# Designing an antibody Fv against a DsrH/TusB protein

The target is an Acinetobacter protein of the DsrH/TusB sulfur metabolism family. Its site consists of strands, loops and adjoining helices.

Target sequence: MSYLYLIQADYVATEHALAQLKRVYQTGDAVVVMGDAVLHAQSFAFDHVYILEHDAQMLKTLPEQAQVISYAGFADLSLTYQHCMRFK

Starting Fv: VH: QVHLEESGGGLVKPGGSLRLSCVASGFTFSTQDMSWIRQAPGKGLEWLSYINSSGSTTSNADSMKGRFTISRDNARSSLYLQVHSLRVEDTAVYYCARTFKYVDRFDLSFRHWGQGTLVTVSS VL: QSALTQPPSASGTPGQRVTISCSGSSSNIGSSNVHWYQQLPGTAPKLLIYSNKYLFSGVPDRFSGSRSGTSASLAISGLRSEDEADYYCAAWDDSLDAAVFGTGTKVTVL

This is the structural model for those sequences.
């Protein structure tokens, strides 16, 4: 059973959110990062990381495992997973 | 260190068959998509086939025309290409590649490559 | 007939900027992202640029990529002798239902 995790925390709170995520993350799970949380991108050591196109504009580089997705891509991704958990 | 090592190439006569293998290490093979790409001597790159992490979905170039079959064994961290009815024009270095599939539309990037295995088809 | 056309060669002296074009169509570059690969003599290809402009791990920032319309471009600033290699663009083609590679460009450092 695979989860989709949403990281929507503000910049300051994102380190704590990532620590919580690391405790529950399993192989096959995916992470969507949005808002100012994307500024922590180099700290995302997960196999499947997605960054919304609008927010990726703040970045010059991406981790090699990360990809930029549109809002339509995010919607399609959300339909793939039965379970979703948000970290603020 | 991501490492991919192809094997199973060699000299074969037209009409012959080979099974190419690719052993992976340095990443969790069972969560990664994979592809085969070939390069004829002195020529460019040609994508042949893609297989998703579970092996449930494949995508193949028309050049394979039912003569090549991609498969994987996640328990052995191995990727395979079974090649049949070989022709002289199939002479090439065959590469396996760790493949990144994009979600917005079907698209592939080939992130890590093995060093290749040479298949020579000659009388 | 390749779906992606590149000049067969490009050259420069050390320190110069070299650009490599990649011409496609609406079924590939016009609707898909472009990736770039470097192949040093006698070696396997390696990824340089993915999704038009992002540098792959370990690639120096003197490499850059762009995509506009049905064309893409790779630029090498501060050309060095170790950049002498073949360079391939790549994209997905919806008409062919396949990943396609460009015709390749041999870069020579004079």
């Amino acid at each position: 059973m695979s989860y989709l995790y949403l990281i929507q925390a503000d910049y300051v709170a994102t380190e704590h959110a990532l620590a919580q995520l690391k405790r529950v993350y399993q192989t096959g799970d995916a992470v969507v990062v949005m808002g100012d949380a994307v500024l922590h991108a180099q700290s995302f050591a997960f196999d499947h990381v997605y960054i919304l196109e609008h927010d990726a504009q703040m970045l010059k580089t991406l981790p090699e495992q990360a990809q930029v997705i549109s809002y339509a891509g995010f919607a399609d991704l959300s339909l793939t997973y039965q379970h979703c958990m948000r970290f603020k | 260190q991501v490492h991919l090592e192809e094997s199973g190439g060699g000299l074969v006569k037209p009409g012959g068959s080979l099974r190419l293998s690719c052993v992976a290490s340095g990443f969790t093979f069972s969560t990664q998509d994979m592809s085969w790409i070939r390069q004829a001597p002195g020529k460019g790159l040609e994508w042949l086939s893609y297989i998703n992490s579970s092996g449930s979905t494949t995508s193949n170039a028309d050049s394979m025309k039912g003569r090549f079959t991609i498969s994987r064994d996640n328990a052995r961290s191995s990727l395979y290409l079974q090649v049949h009815s070989l022709r002289v024009e199939d002479t090439a270095v065959y590469y396996c590649a760790r493949t990144f599939k994009y979600v917005d539309r079907f698209d592939l990037s080939f992130r890590h490559w093995g060093q290749g295995t040479l298949v020579t088809v000659s009388s | 007939q390749s779906a992606l056309t590149q000049p067969p060669s490009a050259s420069g002296t050390p320190g110069q900027r070299v650009t490599i074009s990649c011409s496609g169509s609406s079924s590939n570059i016009g609707s898909s992202n472009v990736h770039w690969y470097q192949q040093l003599p006698g070696t396997a290809p390696k990824l340089l640029i993915y999704s038009n402009k992002y540098l792959f791990s370990g690639v120096p920032d003197r490499f850059s990529g762009s995509r506009s319309g049905t064309s893409a471009s790779l630029a090498i600033s501060g050309l060095r002798s170790e950049d002498e290699a073949d360079y391939y663009c790549a994209a997905w083609d919806d008409s062919l239902d396949a990943a396609v590679f460009g015709t390749g460009t041999k870069v020579t450092v004079l």

Nothing here has been made or assayed, so all structures and binding effects are computational predictions. H: and L: mark the binder's heavy and light chains, while target residues have no prefix. Numbering is sequential along each chain, not by an antibody scheme.

Initially, CDR-H3 lies along the target strand around Q67, and CDR-L2 meets L62, E64 and V68. Each variant is compared with the baseline, the best design so far.

## The light chain and the K60–E64 loop

What does L:S32N do to a CDR-L1 serine that has no steady target contact?

Prediction: Binding is expected to be weaker. The variant has no reliable pose, so contacts cannot explain why.

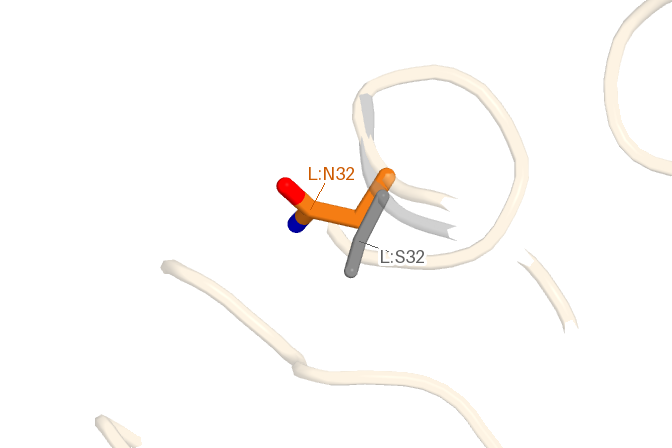
L:S32N has no target residue near enough to draw; in these close-ups, old side chains are gray, new ones orange and target residues blue. In every panel, a dashed line is a polar contact in that particular model; the description keeps to bonds found in a majority of the models.

What follows from H:D107E/L:F56M, when the CDR-H3 aspartate makes no lasting contact and the CDR-L2 phenylalanine rests on E64?

Prediction: A large predicted gain makes this the baseline. H:E107 stays off the target, and L:M56 still rests on E64. H:V103 shifts from Q67 to G73, while H:T31 and H:R111 gain hydrogen bonds to H48 and the A66 backbone, respectively. Flexible methionine may let the interface settle, but neither substitution can be credited alone.

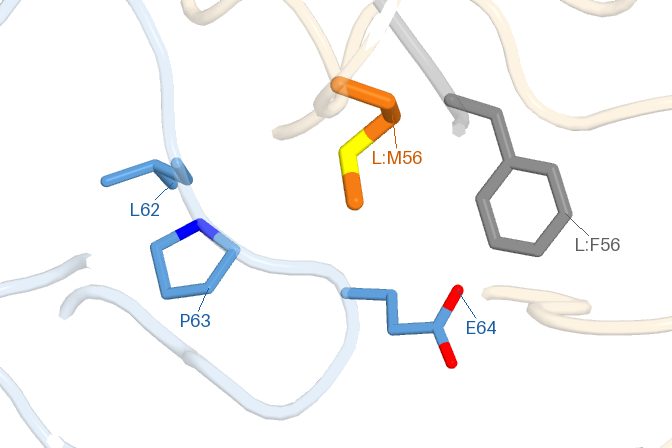
L:F56M beside target L62, P63 and E64.

L:S57 shares a backbone hydrogen bond with L62. How does L:S57D fare?

Prediction: Predicted affinity is far lower. Aspartate only grazes Q42, L62 and E64, and both it and L:L55 lose their backbone bonds to L62. Repulsion from E64 probably pries the loops apart.

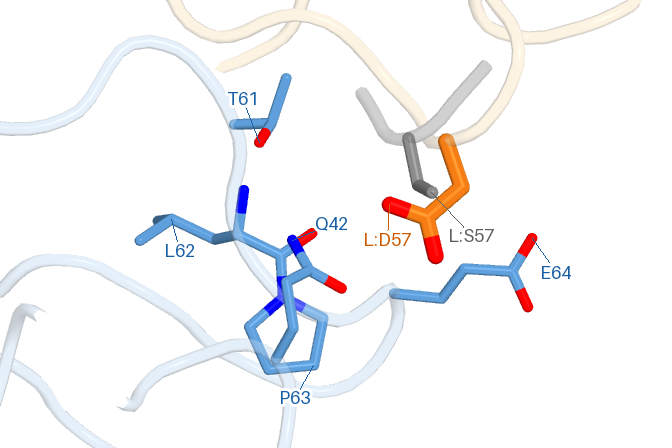
L:S57D with target Q42 and T61 through E64.

Framework residue L:Y50 lies against L62, Q67 and V68, and hydrogen-bonds to the V68 backbone. What happens with L:Y50D?

Prediction: The substitution is predicted to be helpful and joins the baseline. Aspartate touches only L62, but H:F100 now reaches A66, L:S57 bonds to Q42 and L:D61 meets K60. Removing the bulky ring may give its neighbors room to fit.

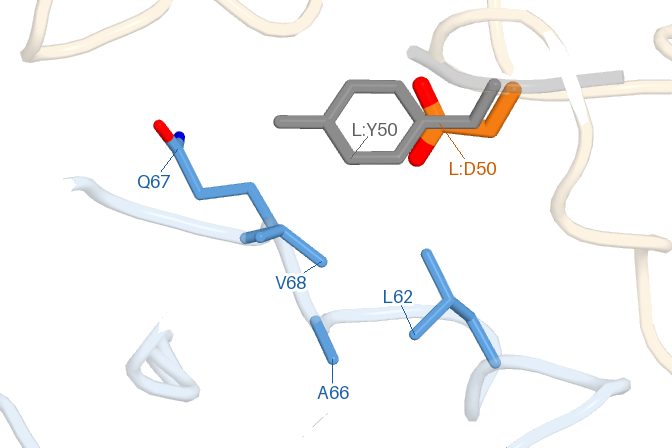
L:Y50D near target L62, A66, Q67 and V68.

Does L:D97N matter, at a CDR-L3 position with no steady hold on the target?

Prediction: Predicted binding is about the same, and the baseline stays. Asparagine finds no partner either, so this charge seems dispensable.

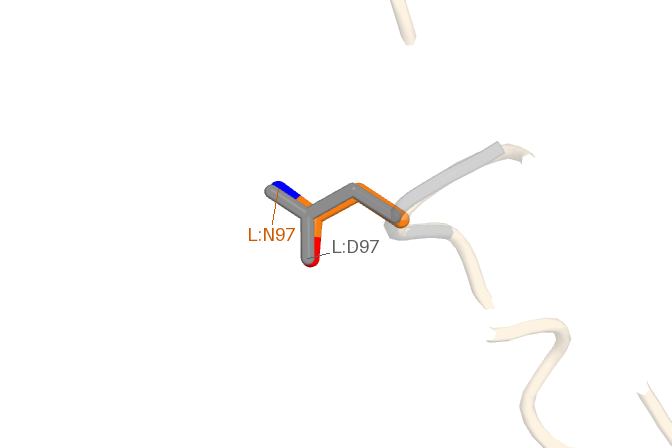
L:D97N, with no target residue close enough to show.

## Around V68

In CDR-H1, H:T28 touches T27, while in CDR-L2, L:Y54 covers A56, L62 and V68. What about H:T28K/L:Y54K?

Prediction: The pair brings a large predicted loss. The H:K28 backbone bonds to D47. L:K54 bonds to the A56 and L59 backbones and lies against L59 and L62, but leaves V68. H:V103 also loses its backbone bond to Q67. Lysine may cover this hydrophobic patch poorly, although either substitution could be responsible.

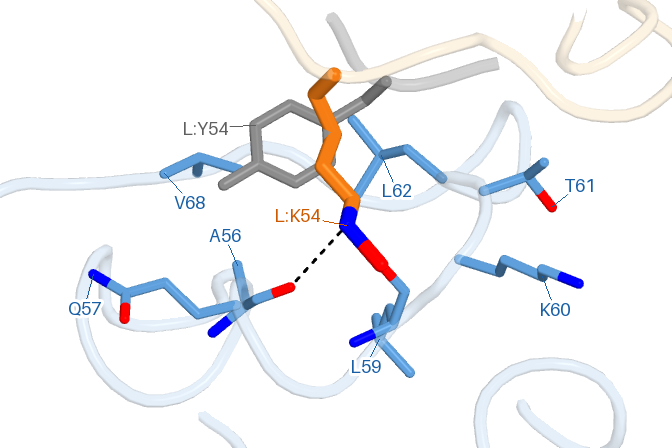
L:Y54K among target A56, L59, L62 and V68.

H:Y102 in CDR-H3 leans on Q67. What does H:Y102Q change?

Prediction: The variant is superior by the score and becomes the baseline. Glutamine hydrogen-bonds to the V68 backbone, and H:T28 and H:R98 gain bonds to D47. Some contacts go, including H:V103's bond to Q67 and H:D104's packing on I69. The amide probably suits the exposed polar backbone of the strand better than a ring does.

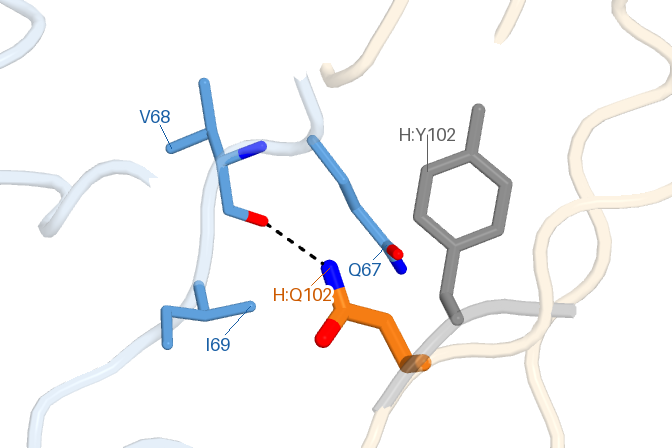
H:Y102Q alongside target Q67, V68 and I69.

## CDR-L2 and the CDR-H1 rim

The backbone of L:L55 pairs with those of K60 and L62. What is the effect of L:L55I?

Prediction: It is predicted to be harmless, but is not kept. The L62 bond survives without the K60 bond, suggesting that the latter contributes little.

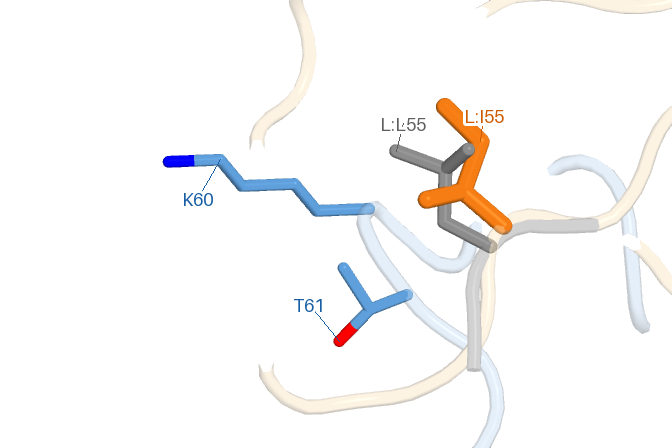
L:L55I next to target K60 and T61.

And L:L55P, which puts a ring into that same bonded backbone?

Prediction: Predicted affinity hardly moves, so leucine stays. Proline has no amide hydrogen to donate, which fits the loss of the K60 bond, while its carbonyl can still bond to L62. The salt bridge from L:D61 to K60 also goes, at no evident cost.

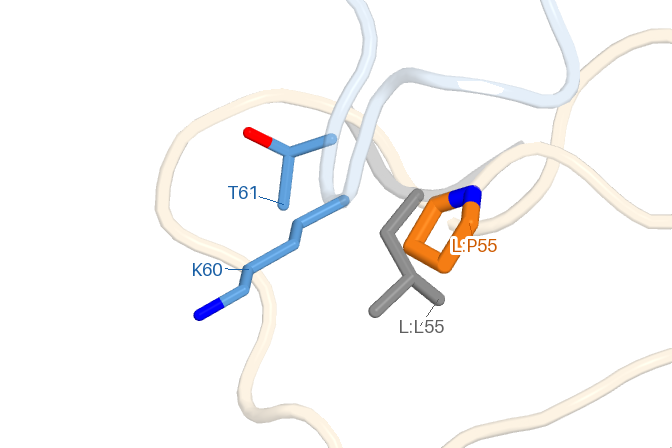
L:L55P next to target K60 and T61.

H:F27 in CDR-H1 only brushes D47. What comes of adding a hydroxyl with H:F27Y?

Prediction: There is no clear predicted gain or loss, and the baseline stands. Tyrosine also just brushes D47, its hydroxyl finding no target partner.

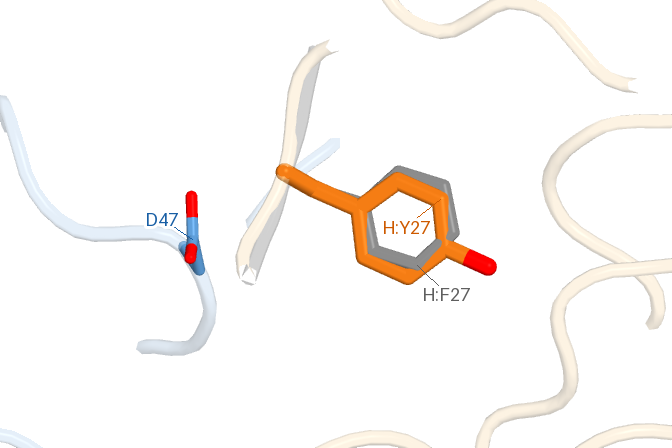
H:F27Y near target D47.

How does L:L55V, a smaller side chain, affect the position that pairs with K60 and L62?

Prediction: The variant is level by the score and is set aside. Like proline, valine keeps the L62 bond while the K60 bond and the L:D61 salt bridge disappear. This position appears to work mainly through its backbone.

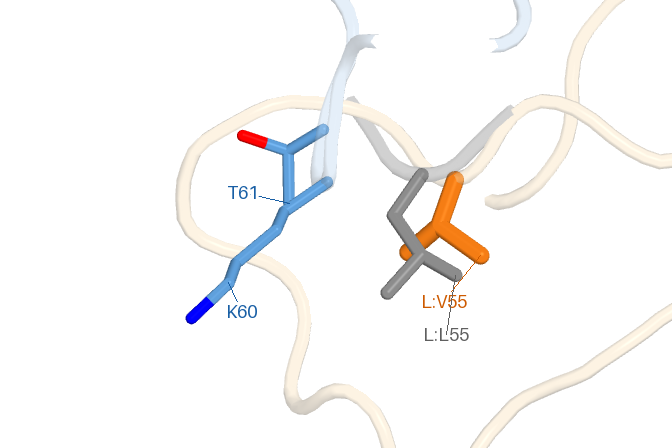
L:L55V next to target K60 and T61.

L:D50 touches L62, and L:S57 pairs with its backbone. Where does L:D50G/L:S57R lead?

Prediction: Predicted binding is essentially unchanged, so neither is adopted. Glycine makes no steady contact. Arginine keeps the L62 bond, hydrogen-bonds to Q42 and lies against P63. Elsewhere, H:H112's bond to E64, L:M56's packing on L62 and the K60 salt bridge are lost. Gains and losses may cancel, but a positive charge at L:57 seems easier to accommodate than a negative one.

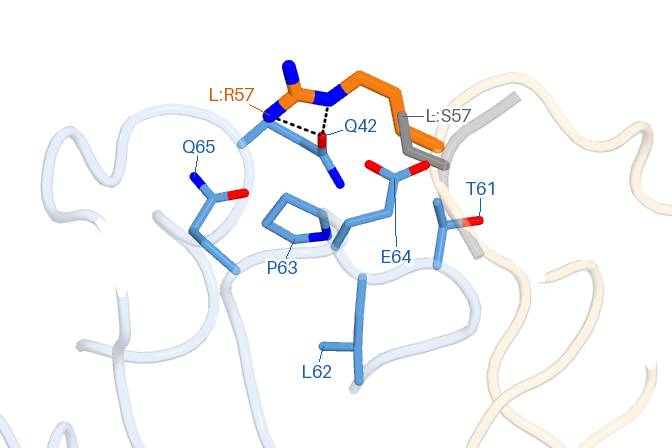
L:S57R with target Q42 and T61 through Q65.

## The heavy chain along the strand

H:T31 skims T27 and G28, while H:F100 spreads over H48, Q65 and Q67. What results from H:T31M/H:F100L?

Prediction: The pair is predicted to be neutral and is not retained. Methionine packs against T27 and D47, and its backbone bonds to H48, while leucine keeps only Q67. H:Q32 gains a bond to the D47 backbone as H:R98 loses one. The added CDR-H1 contact may offset the missing ring.

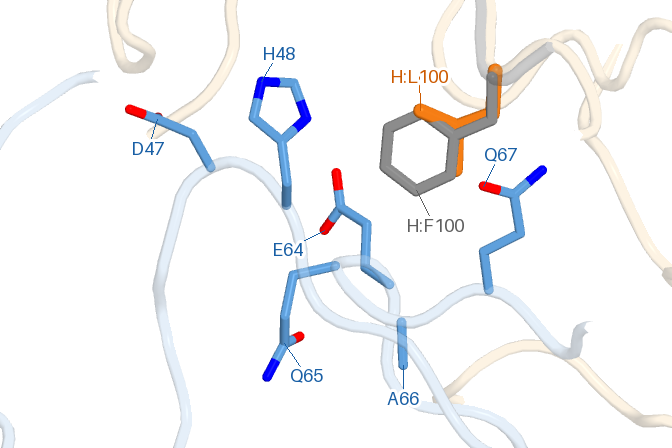
H:F100L with target D47, H48 and E64 through Q67.

H:Q102 hydrogen-bonds to the V68 backbone. How does the similarly sized leucine of H:Q102L compare?

Prediction: The substitution is predicted to be harmful, so glutamine remains. Leucine cannot make that bond and scarcely reaches Q67 or V68. Since glutamine also outperforms tyrosine, its well-placed amide is the likely advantage.

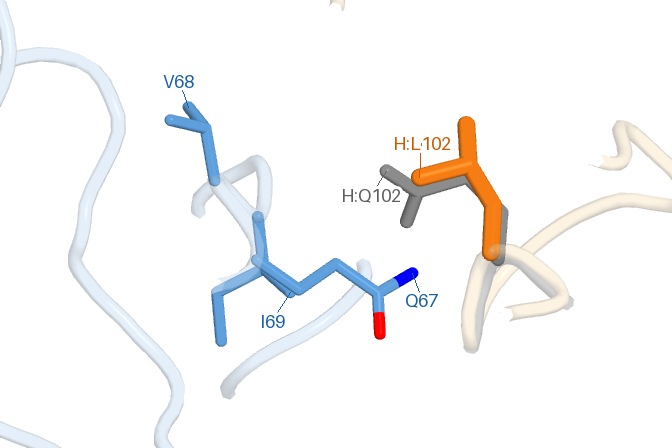
H:Q102L alongside target Q67, V68 and I69.

H:R111 in CDR-H3 hydrogen-bonds to the backbones of E64 and A66. What if H:R111E reverses its charge?

Prediction: Predicted binding is much weaker, and no trustworthy pose emerges. Glutamate cannot donate bonds to backbone carbonyls and may repel E64, though without a pose this remains an inference.

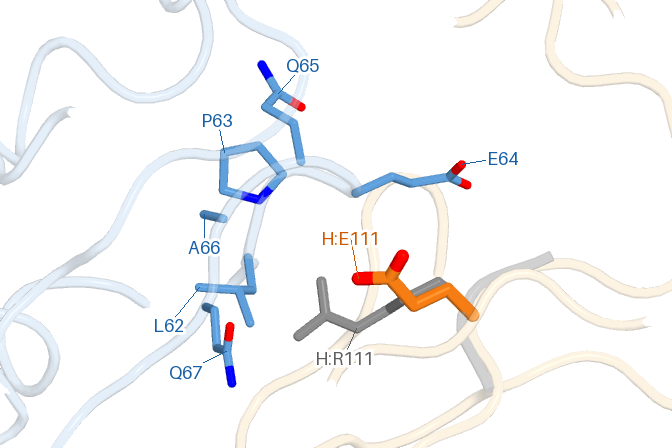
H:R111E laid onto the earlier design's pose, with target L62 through Q67.

## What this target wants

The best design carries H:Y102Q/H:D107E/L:Y50D/L:F56M. It is far superior to the start by the score, and its interface is modelled with confidence.

Final Fv: VH: QVHLEESGGGLVKPGGSLRLSCVASGFTFSTQDMSWIRQAPGKGLEWLSYINSSGSTTSNADSMKGRFTISRDNARSSLYLQVHSLRVEDTAVYYCARTFKQVDRFELSFRHWGQGTLVTVSS VL: QSALTQPPSASGTPGQRVTISCSGSSSNIGSSNVHWYQQLPGTAPKLLIDSNKYLMSGVPDRFSGSRSGTSASLAISGLRSEDEADYYCAAWDDSLDAAVFGTGTKVTVL

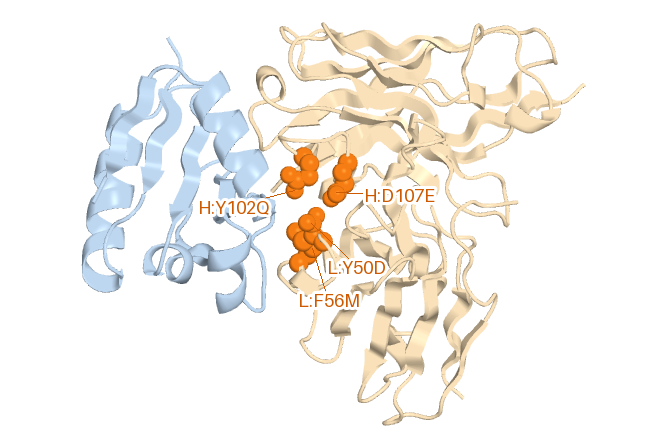
The final complex, with the target pale blue, the binder pale orange and side chains that differ from the start as orange spheres.

The predictions favor hydrogen-bond donors facing the target's exposed backbone: glutamine at H:102 for V68, and arginine at H:111 for E64 and A66. Around them, H:F100 covers H48, Q65 and Q67, hydrophobic H:V103 meets Y50, G73 and L77, and H:D104 bonds to S70. H:T28 and H:R98 hold D47.

On the light chain, they favor backbone pairing with L62 at L:55 and L:57, and a residue smaller than tyrosine at L:50. Tyrosine at L:54 and methionine at L:56 provide cover for L62, though neither is tested alone. L:55 accepts several nonpolar side chains, and the K60 salt bridge appears optional.

Above all, the predictions argue against acidic residues near E64, at L:57 or H:111. They also disfavor leucine at H:102, the paired lysines at H:28 and L:54 and, for unexplained reasons, asparagine at L:32.